Redesigning a minibinder against a Halieaceae carrier domain protein

The starting design is a helical minibinder of 73 residues that lays its first and third helices against a mostly helical patch of its target, a carrier domain-containing protein from Halieaceae.

Starting design: SMTLAERAFNFIDEMVRKYGLEKDEEARREAAEARRKVREIDADPELTDAEKELTVMKLMLPLVHALMREAQQ

Target: MDIQSDVIAILQSTLGIPAGSIAAHPDTRILGAIPEMDSMSVVGILASLEEQYGITVDDDEIDADVFATVGSLTAFVAAKLD

At the centre of the interface, binder residues Phe11, Val56, Met57, Met60 and Leu61 cover a nonpolar surface that includes the target's Met40, Val42, Val43 and Ile62. Around it lie acidic target residues: Asp38 meets the binder's Arg7, Asp59 its Lys58, Glu50 its His65, and Glu51 its Lys18, Tyr19 and Met68. Every structure here, and every gain, loss or lack of change, is estimated by computation rather than measured. Each trial modifies the current lead, meaning the best design so far, and is compared with it.

Q: Trial 1 makes Ala8Gly, Phe11Tyr and Tyr19Glu in the binder's first helix. Ala8 grazes target Met40, Phe11 rests on target Met40, Val43 and Gly44, and Tyr19 hydrogen-bonds to target Glu51. What happens?

A: Predicted binding is much weaker, so the starting design stays. Gly8 still grazes Met40, but Tyr11 loses Gly44, Glu19 has no stable partner, and binder Lys18 loses its salt bridge to Glu51. Glutamate may be repelled by Glu51, the added hydroxyl may suit the nonpolar patch poorly, and glycine may loosen the helix, but these effects cannot be separated.

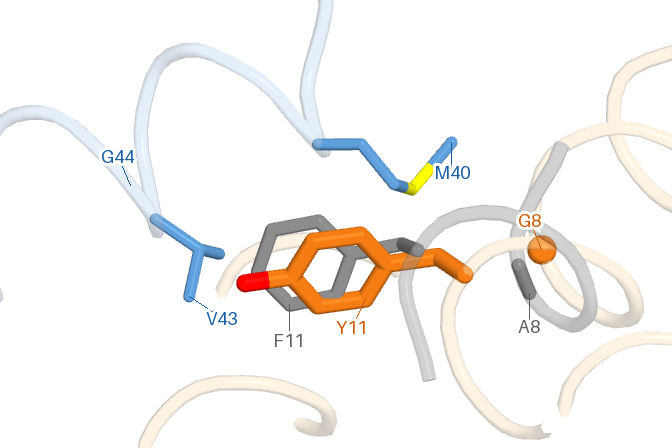
Phe11Tyr and Ala8Gly with target Met40, Val43 and Gly44, showing old side chains in gray, new ones in orange and target residues in blue. Only one of the repeated predictions is pictured each time, with dashes for its possible hydrogen bonds; the text follows the consensus of the predictions, so the two can differ.

Q: Trial 2 makes Ala66Phe and Met68Arg in the third helix. Ala66 has no lasting target contact, while Met68 leans on target Glu51. How does the design fare?

A: It is a better predicted binder and becomes the current lead. Arg68 forms salt bridges with target Glu50 and Glu51 and a hydrogen bond to the backbone of target Ala47, while Phe66 finds no steady partner. A positive charge beside these acids is the likelier explanation, though neither replacement is tested alone.

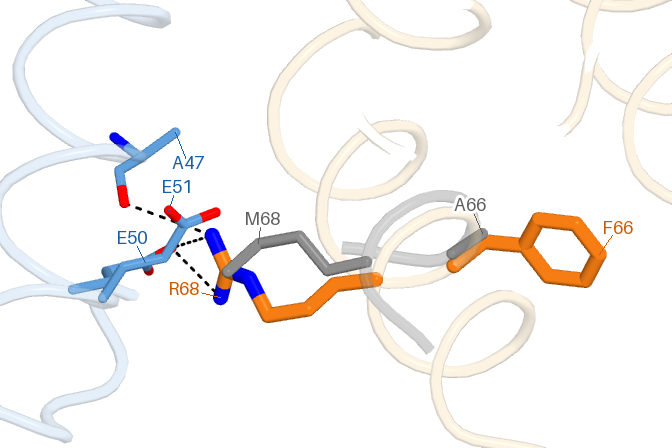
Met68Arg and Ala66Phe with target Ala47, Glu50 and Glu51.

Q: Trial 3 pairs Lys18Arg in the first helix with Leu61Gly in the third. Lys18 forms a salt bridge with target Glu51, and Leu61 nestles against target Val43, Val57 and Ile62. What is the effect?

A: The pair is predicted to impair binding and is dropped. Arg18 keeps the salt bridge and adds a hydrogen bond to target Ser48, but Gly61 only skims the target, and binder Arg68 loses its bridge to Glu51. Removing leucine's nonpolar bulk probably costs more than the new bond supplies.

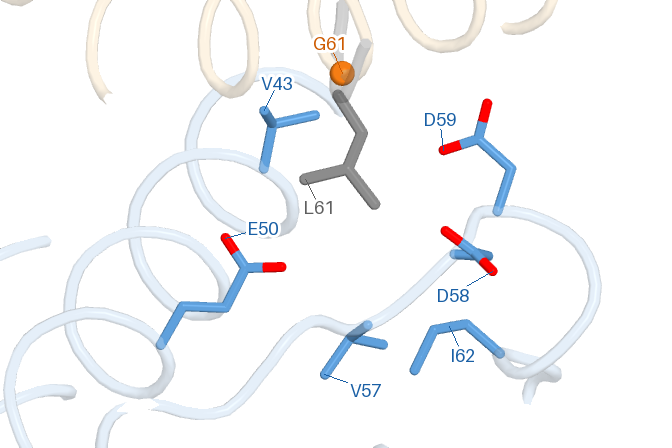
Leu61Gly with target residues including Val43, Val57, Asp59 and Ile62.

Q: Trial 4 makes Arg68Gln alone, replacing the arginine that engages target Glu50, Glu51 and the Ala47 backbone. What follows?

A: The modelled interaction gets weaker, and Arg68 stays. Gln68 merely brushes those residues. Glutamine is polar but shorter and uncharged, which suggests that charge and reach matter here.

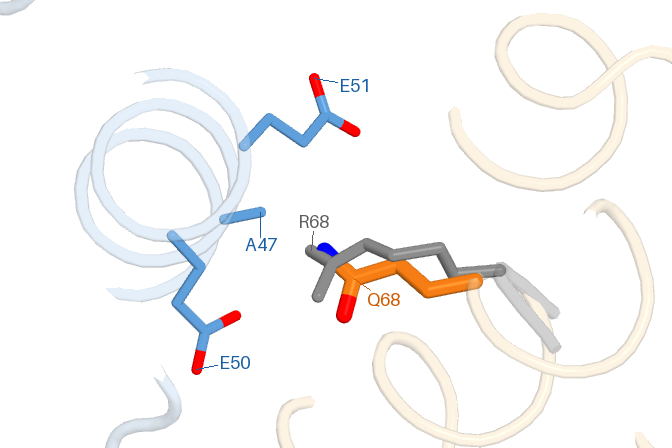
Arg68Gln beside target Ala47, Glu50 and Glu51.

Q: Trial 5 makes Arg17Lys at a first-helix position without stable target contact. How does it compare?

A: Predicted binding is about the same, and the current lead stands. Lys17 keeps the charge and likewise does not engage the target.

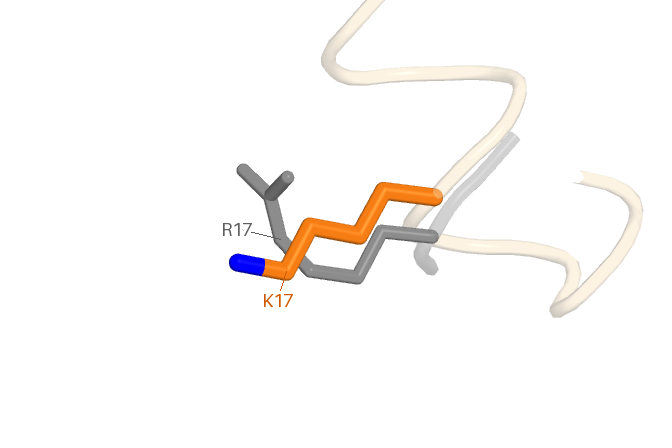
Arg17Lys, with no target residue near enough to draw.

Q: Trial 6 combines Arg7Met in the first helix with Lys58Arg and His65Arg in the third. Arg7 forms a salt bridge with target Asp38, Lys58 lies against target Asp59, and His65 hydrogen-bonds to target Glu50. What results?

A: This is a predicted gain, and all three replacements enter the current lead. Met7 rests against Asp38, Arg58 adds a hydrogen bond to the Asp59 backbone, and Arg65 forms a salt bridge with Glu50 and a hydrogen bond to the backbone of target Val57. Binder Leu61 moves onto target Leu46 and Ala47, while binder Leu54 takes over target Ile62. These contacts may outweigh the salt bridges lost from Arg7 to Asp38, Lys18 to Glu51 and Arg68 to Glu50, but no single replacement can be credited.

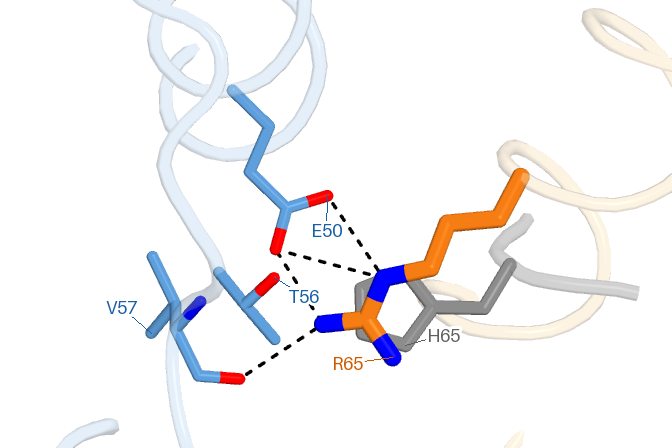
His65Arg with target Glu50, Thr56 and Val57.

Q: Trial 7 makes Lys23Asp in a binder loop, where the lysine has no regular target partner. What does reversing the charge do?

A: It leaves predicted binding essentially unchanged and is not kept. Asp23 also lacks a partner, so its charge presumably matters little to the interface.

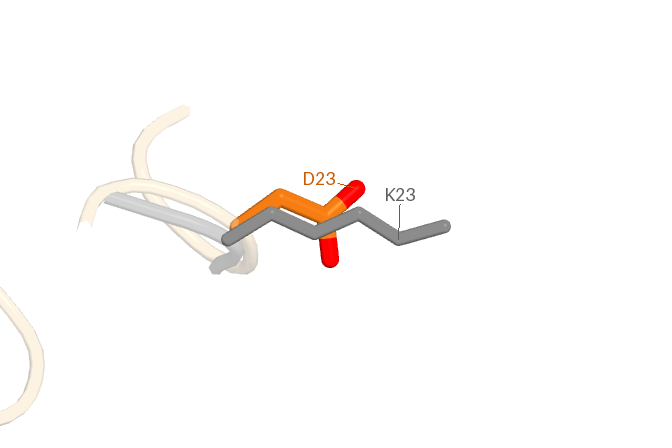
Lys23Asp, with no target residue in view.

Q: Trial 8 makes Glu33Arg in the second helix, where the glutamate has no sustained target contact. What is the outcome?

A: The modelled interaction holds level, so Glu33 stays. Arg33 does not engage the target either, suggesting that extra positive charge is not enough by itself.

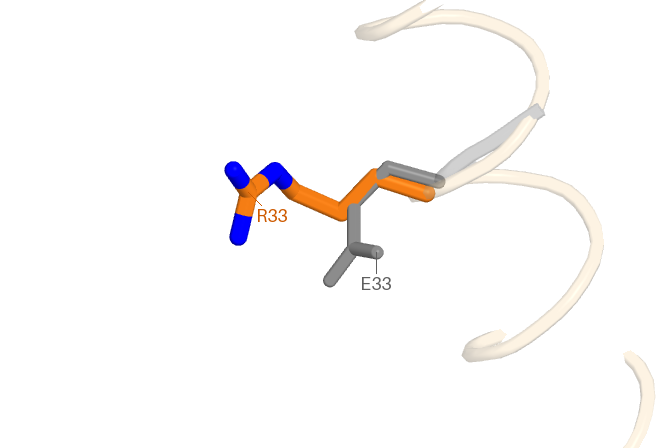
Close-up of Glu33Arg on the binder.

Q: Trial 9 makes Arg28Lys and Ala31Val, both at second-helix positions with no steady hold on the target. How do they fare?

A: There is no clear predicted gain or loss, and neither is kept. Both new side chains remain outside the interface.

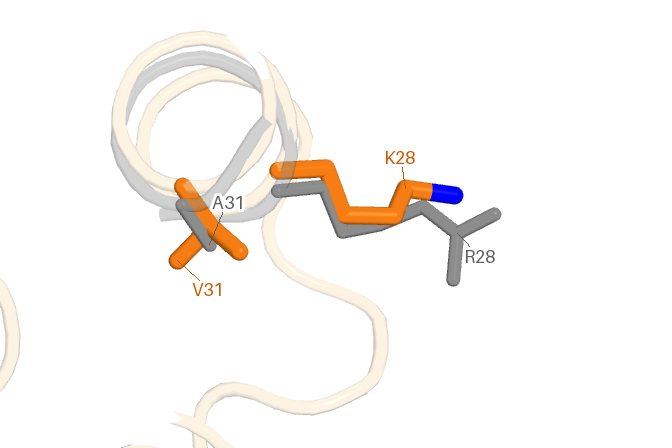
Arg28Lys and Ala31Val, with no target residue close enough to show.

Q: Trial 10 makes Ala31Val by itself, again replacing an alanine without a target partner. What happens?

A: Predicted binding is much as before, and Ala31 stays. Val31 gains no contact, and the result argues against opposing effects having cancelled in the previous trial.

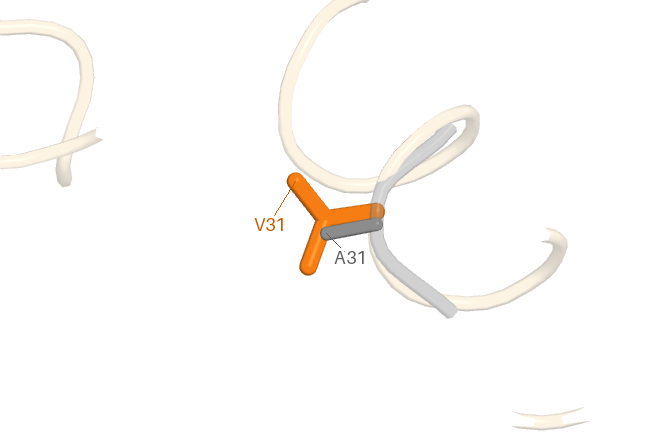
Close-up of Ala31Val alone.

Q: Trial 11 makes Asp42Met in the binder's second helix and Asp49Glu in its third. Neither aspartate consistently touches the target. How does this compare?

A: It is about as good a predicted binder as the current lead, which is retained. Neither new side chain settles against the target, which probably explains the lack of change.

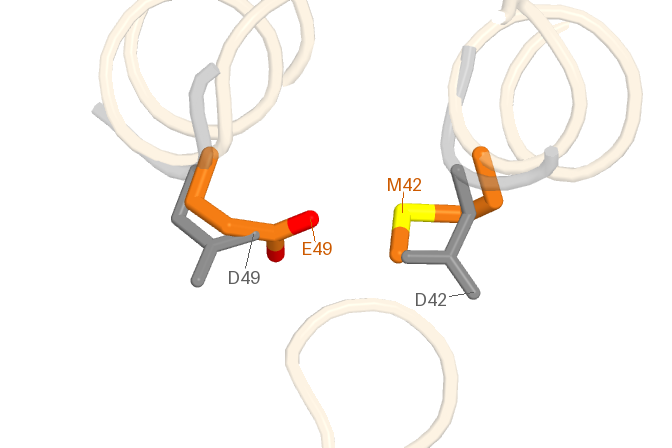
Asp42Met and Asp49Glu, with no target residues drawn.

Q: Trial 12 makes Pro62Arg within the third helix, where the proline has no stable target contact. What is the effect?

A: The replacement is predicted to improve binding and joins the current lead. Arg62 has no stable contact either. Elsewhere, binder Arg68 regains its salt bridge to target Glu50, binder Leu61 loses touch with Glu50, and binder Glu53 loses a hydrogen bond to target Ser39. The contacts do not clearly explain the gain. Removing a proline may steady the helix, or the charge may complement the acidic target from a distance.

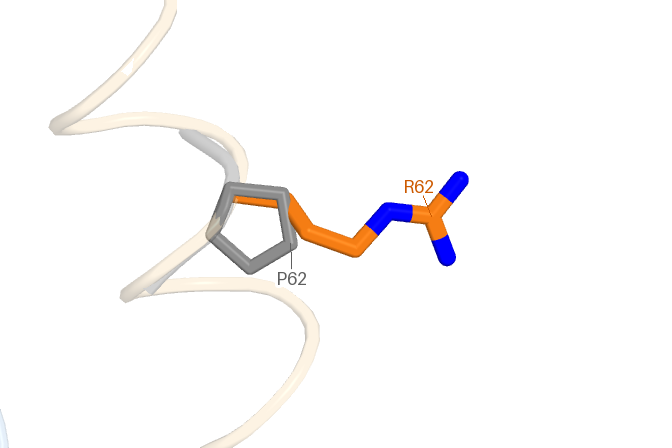
Pro62Arg, with no target residue near enough to appear.

Q: Trial 13 makes Glu53Asp and Leu61Gln in the third helix. Glu53 touches target Ser39, and Leu61 sits against target Val43, Leu46 and Ala47. What results?

A: A large predicted loss results, and both are discarded. Asp53 hydrogen-bonds to Ser39, but Gln61 retains only Val43, and binder Met7, Leu54 and Arg58 also lose contacts. A polar amide on a nonpolar surface is a plausible cause, although Asp53 may contribute.

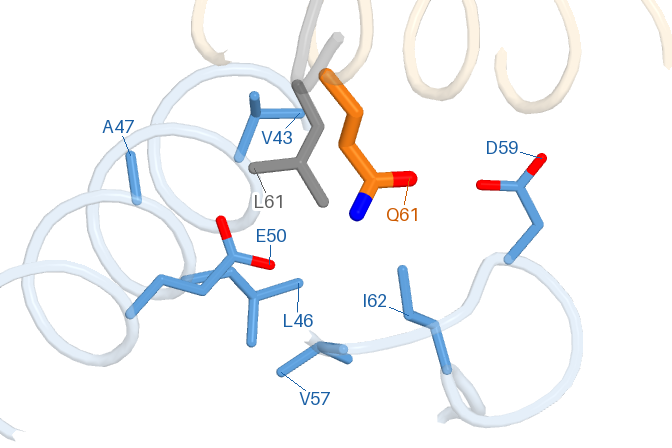
Leu61Gln with target residues including Val43, Leu46 and Ala47.

Q: Trial 14 combines Phe11Trp, Glu53Met and Arg58Ile. Phe11 covers target Met40, Val43 and Gly44, Glu53 touches target Ser39, and Arg58 hydrogen-bonds to the backbone of target Asp59. How does the design fare?

A: It is a far poorer predicted binder and is set aside. Trp11 loses Gly44, Met53 still touches Ser39, and Ile58 meets Asp59 without the hydrogen bond. Tryptophan, like tyrosine earlier, may fit the surface at Gly44 less closely than phenylalanine, but losing Arg58's charge and bond could also be responsible.

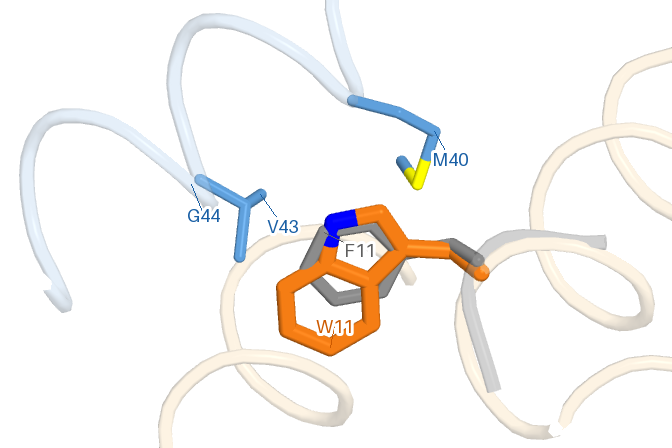
Phe11Trp with target Met40, Val43 and Gly44.

Q: Trial 15 restores a starting residue with Arg65His. Arg65 pairs with target Glu50 and hydrogen-bonds to the backbone of target Val57. What follows?

A: Predicted binding hardly changes, and the current lead keeps Arg65. His65 hydrogen-bonds to Glu50, and binder Lys18 recovers its salt bridge to target Glu51. Either residue appears adequate here, so His65Arg may not have driven the gain in trial 6.

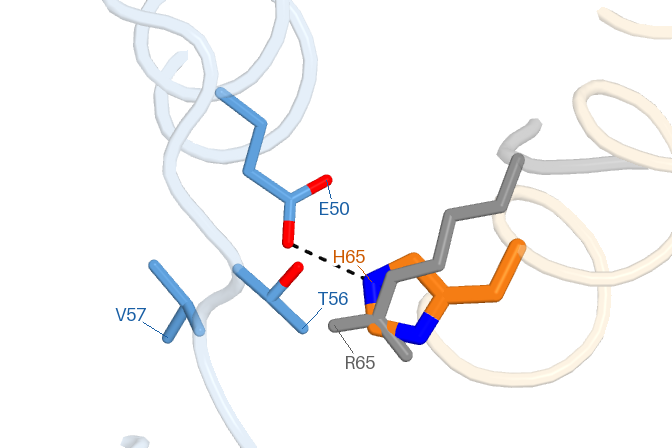
Arg65His beside target Glu50, Thr56 and Val57.

Q: Trial 16 makes Met57Leu and Arg58Lys in the third helix. Met57 lies across target Ser39, Val42 and Val43, and Arg58 bonds to the backbone of target Asp59. What happens?

A: The modelled interaction gets much weaker, so neither is adopted. Leu57 trades Ser39 for target Ile62, and Lys58 lacks the backbone bond. Binder Phe11 also loses target Gly44, and binder Leu54 loses Ile62. Branched leucine may fit less well than flexible methionine, the missing bond may matter, or both.

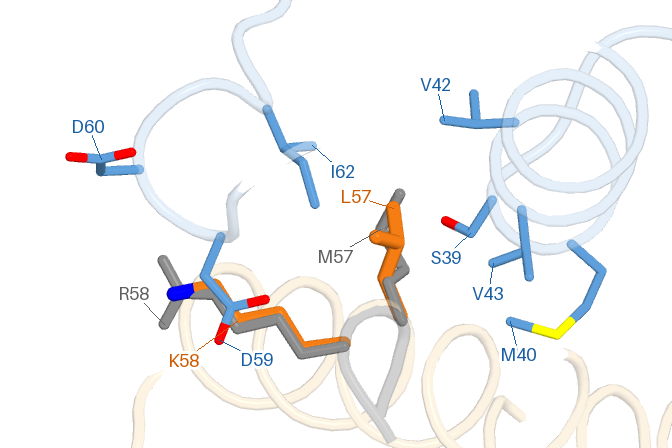
Met57Leu and Arg58Lys with target residues including Ser39, Val42, Val43, Asp59 and Ile62.

Q: Trial 17 makes Leu61Tyr alone, replacing the leucine that meets target Val43, Leu46 and Ala47. What is the outcome?

A: Predicted binding is far weaker, and Leu61 stays. Tyr61 touches target Val43, Leu46, Glu50, Val57 and Ile62, hydrogen-bonding to Glu50 and the Val57 backbone. Meanwhile, binder Arg65 loses its bond to that backbone, and binder Met7 leaves target Met40. Despite its wider contacts, the large ring with its polar tip probably crowds a site better suited to leucine.

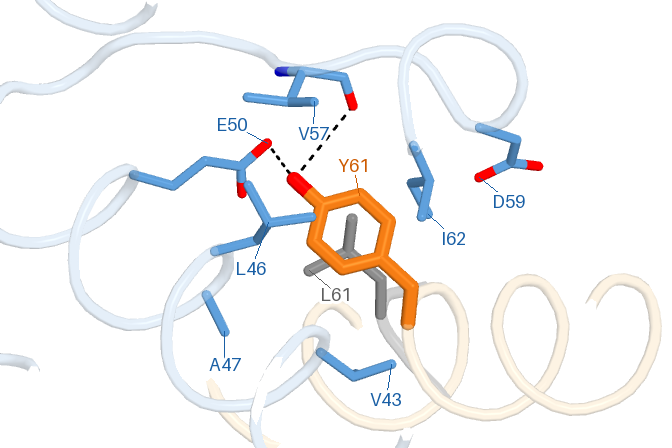
Leu61Tyr with target residues including Val43, Leu46, Ala47, Glu50 and Val57.

The best design overall comes from trial 12. It carries Arg7Met, Lys58Arg, Pro62Arg, His65Arg, Ala66Phe and Met68Arg, has a confidently modelled interface, and is a far better predicted binder than the start.

Final design: SMTLAEMAFNFIDEMVRKYGLEKDEEARREAAEARRKVREIDADPELTDAEKELTVMRLMLRLVRFLRREAQQ

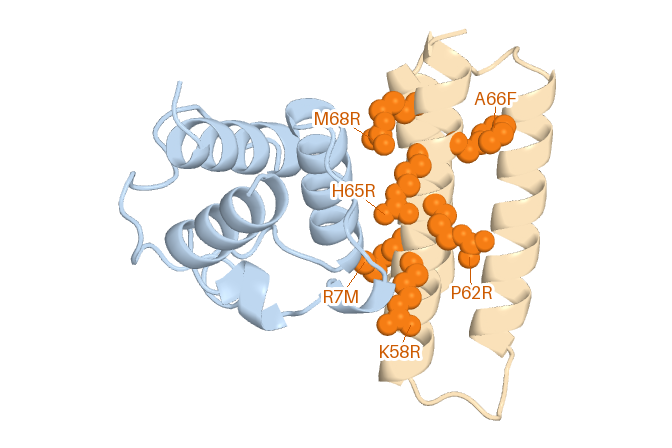
The final complex, with the target pale blue, the binder pale orange and side chains that differ from the start as orange spheres.

Against this target, the predictions favor a closely fitted nonpolar centre, with binder Phe11, Met57, Met60 and Leu61 covering the target helix around Met40 and Val43. Position 61 appears to need a medium-sized nonpolar side chain: tyrosine impairs predicted binding on its own, and designs with glycine or glutamine there also fall behind. Phe11 and Met57 are worth keeping, though they are only ever changed alongside other residues.

At the acidic rim, the predictions favor positive charges and hydrogen-bond donors on the binder: arginine at 68 for target Glu50 and Glu51, arginine or histidine at 65 for Glu50, and, less certainly, arginine at 58 for target Asp59. They also prefer arginine to proline at binder position 62, while the replacements tried in the loop and second helix make little difference. They argue against adding bulk or polarity to the centre, hollowing it out, removing the charge at 68 and, more tentatively, placing an acid beside target Glu51.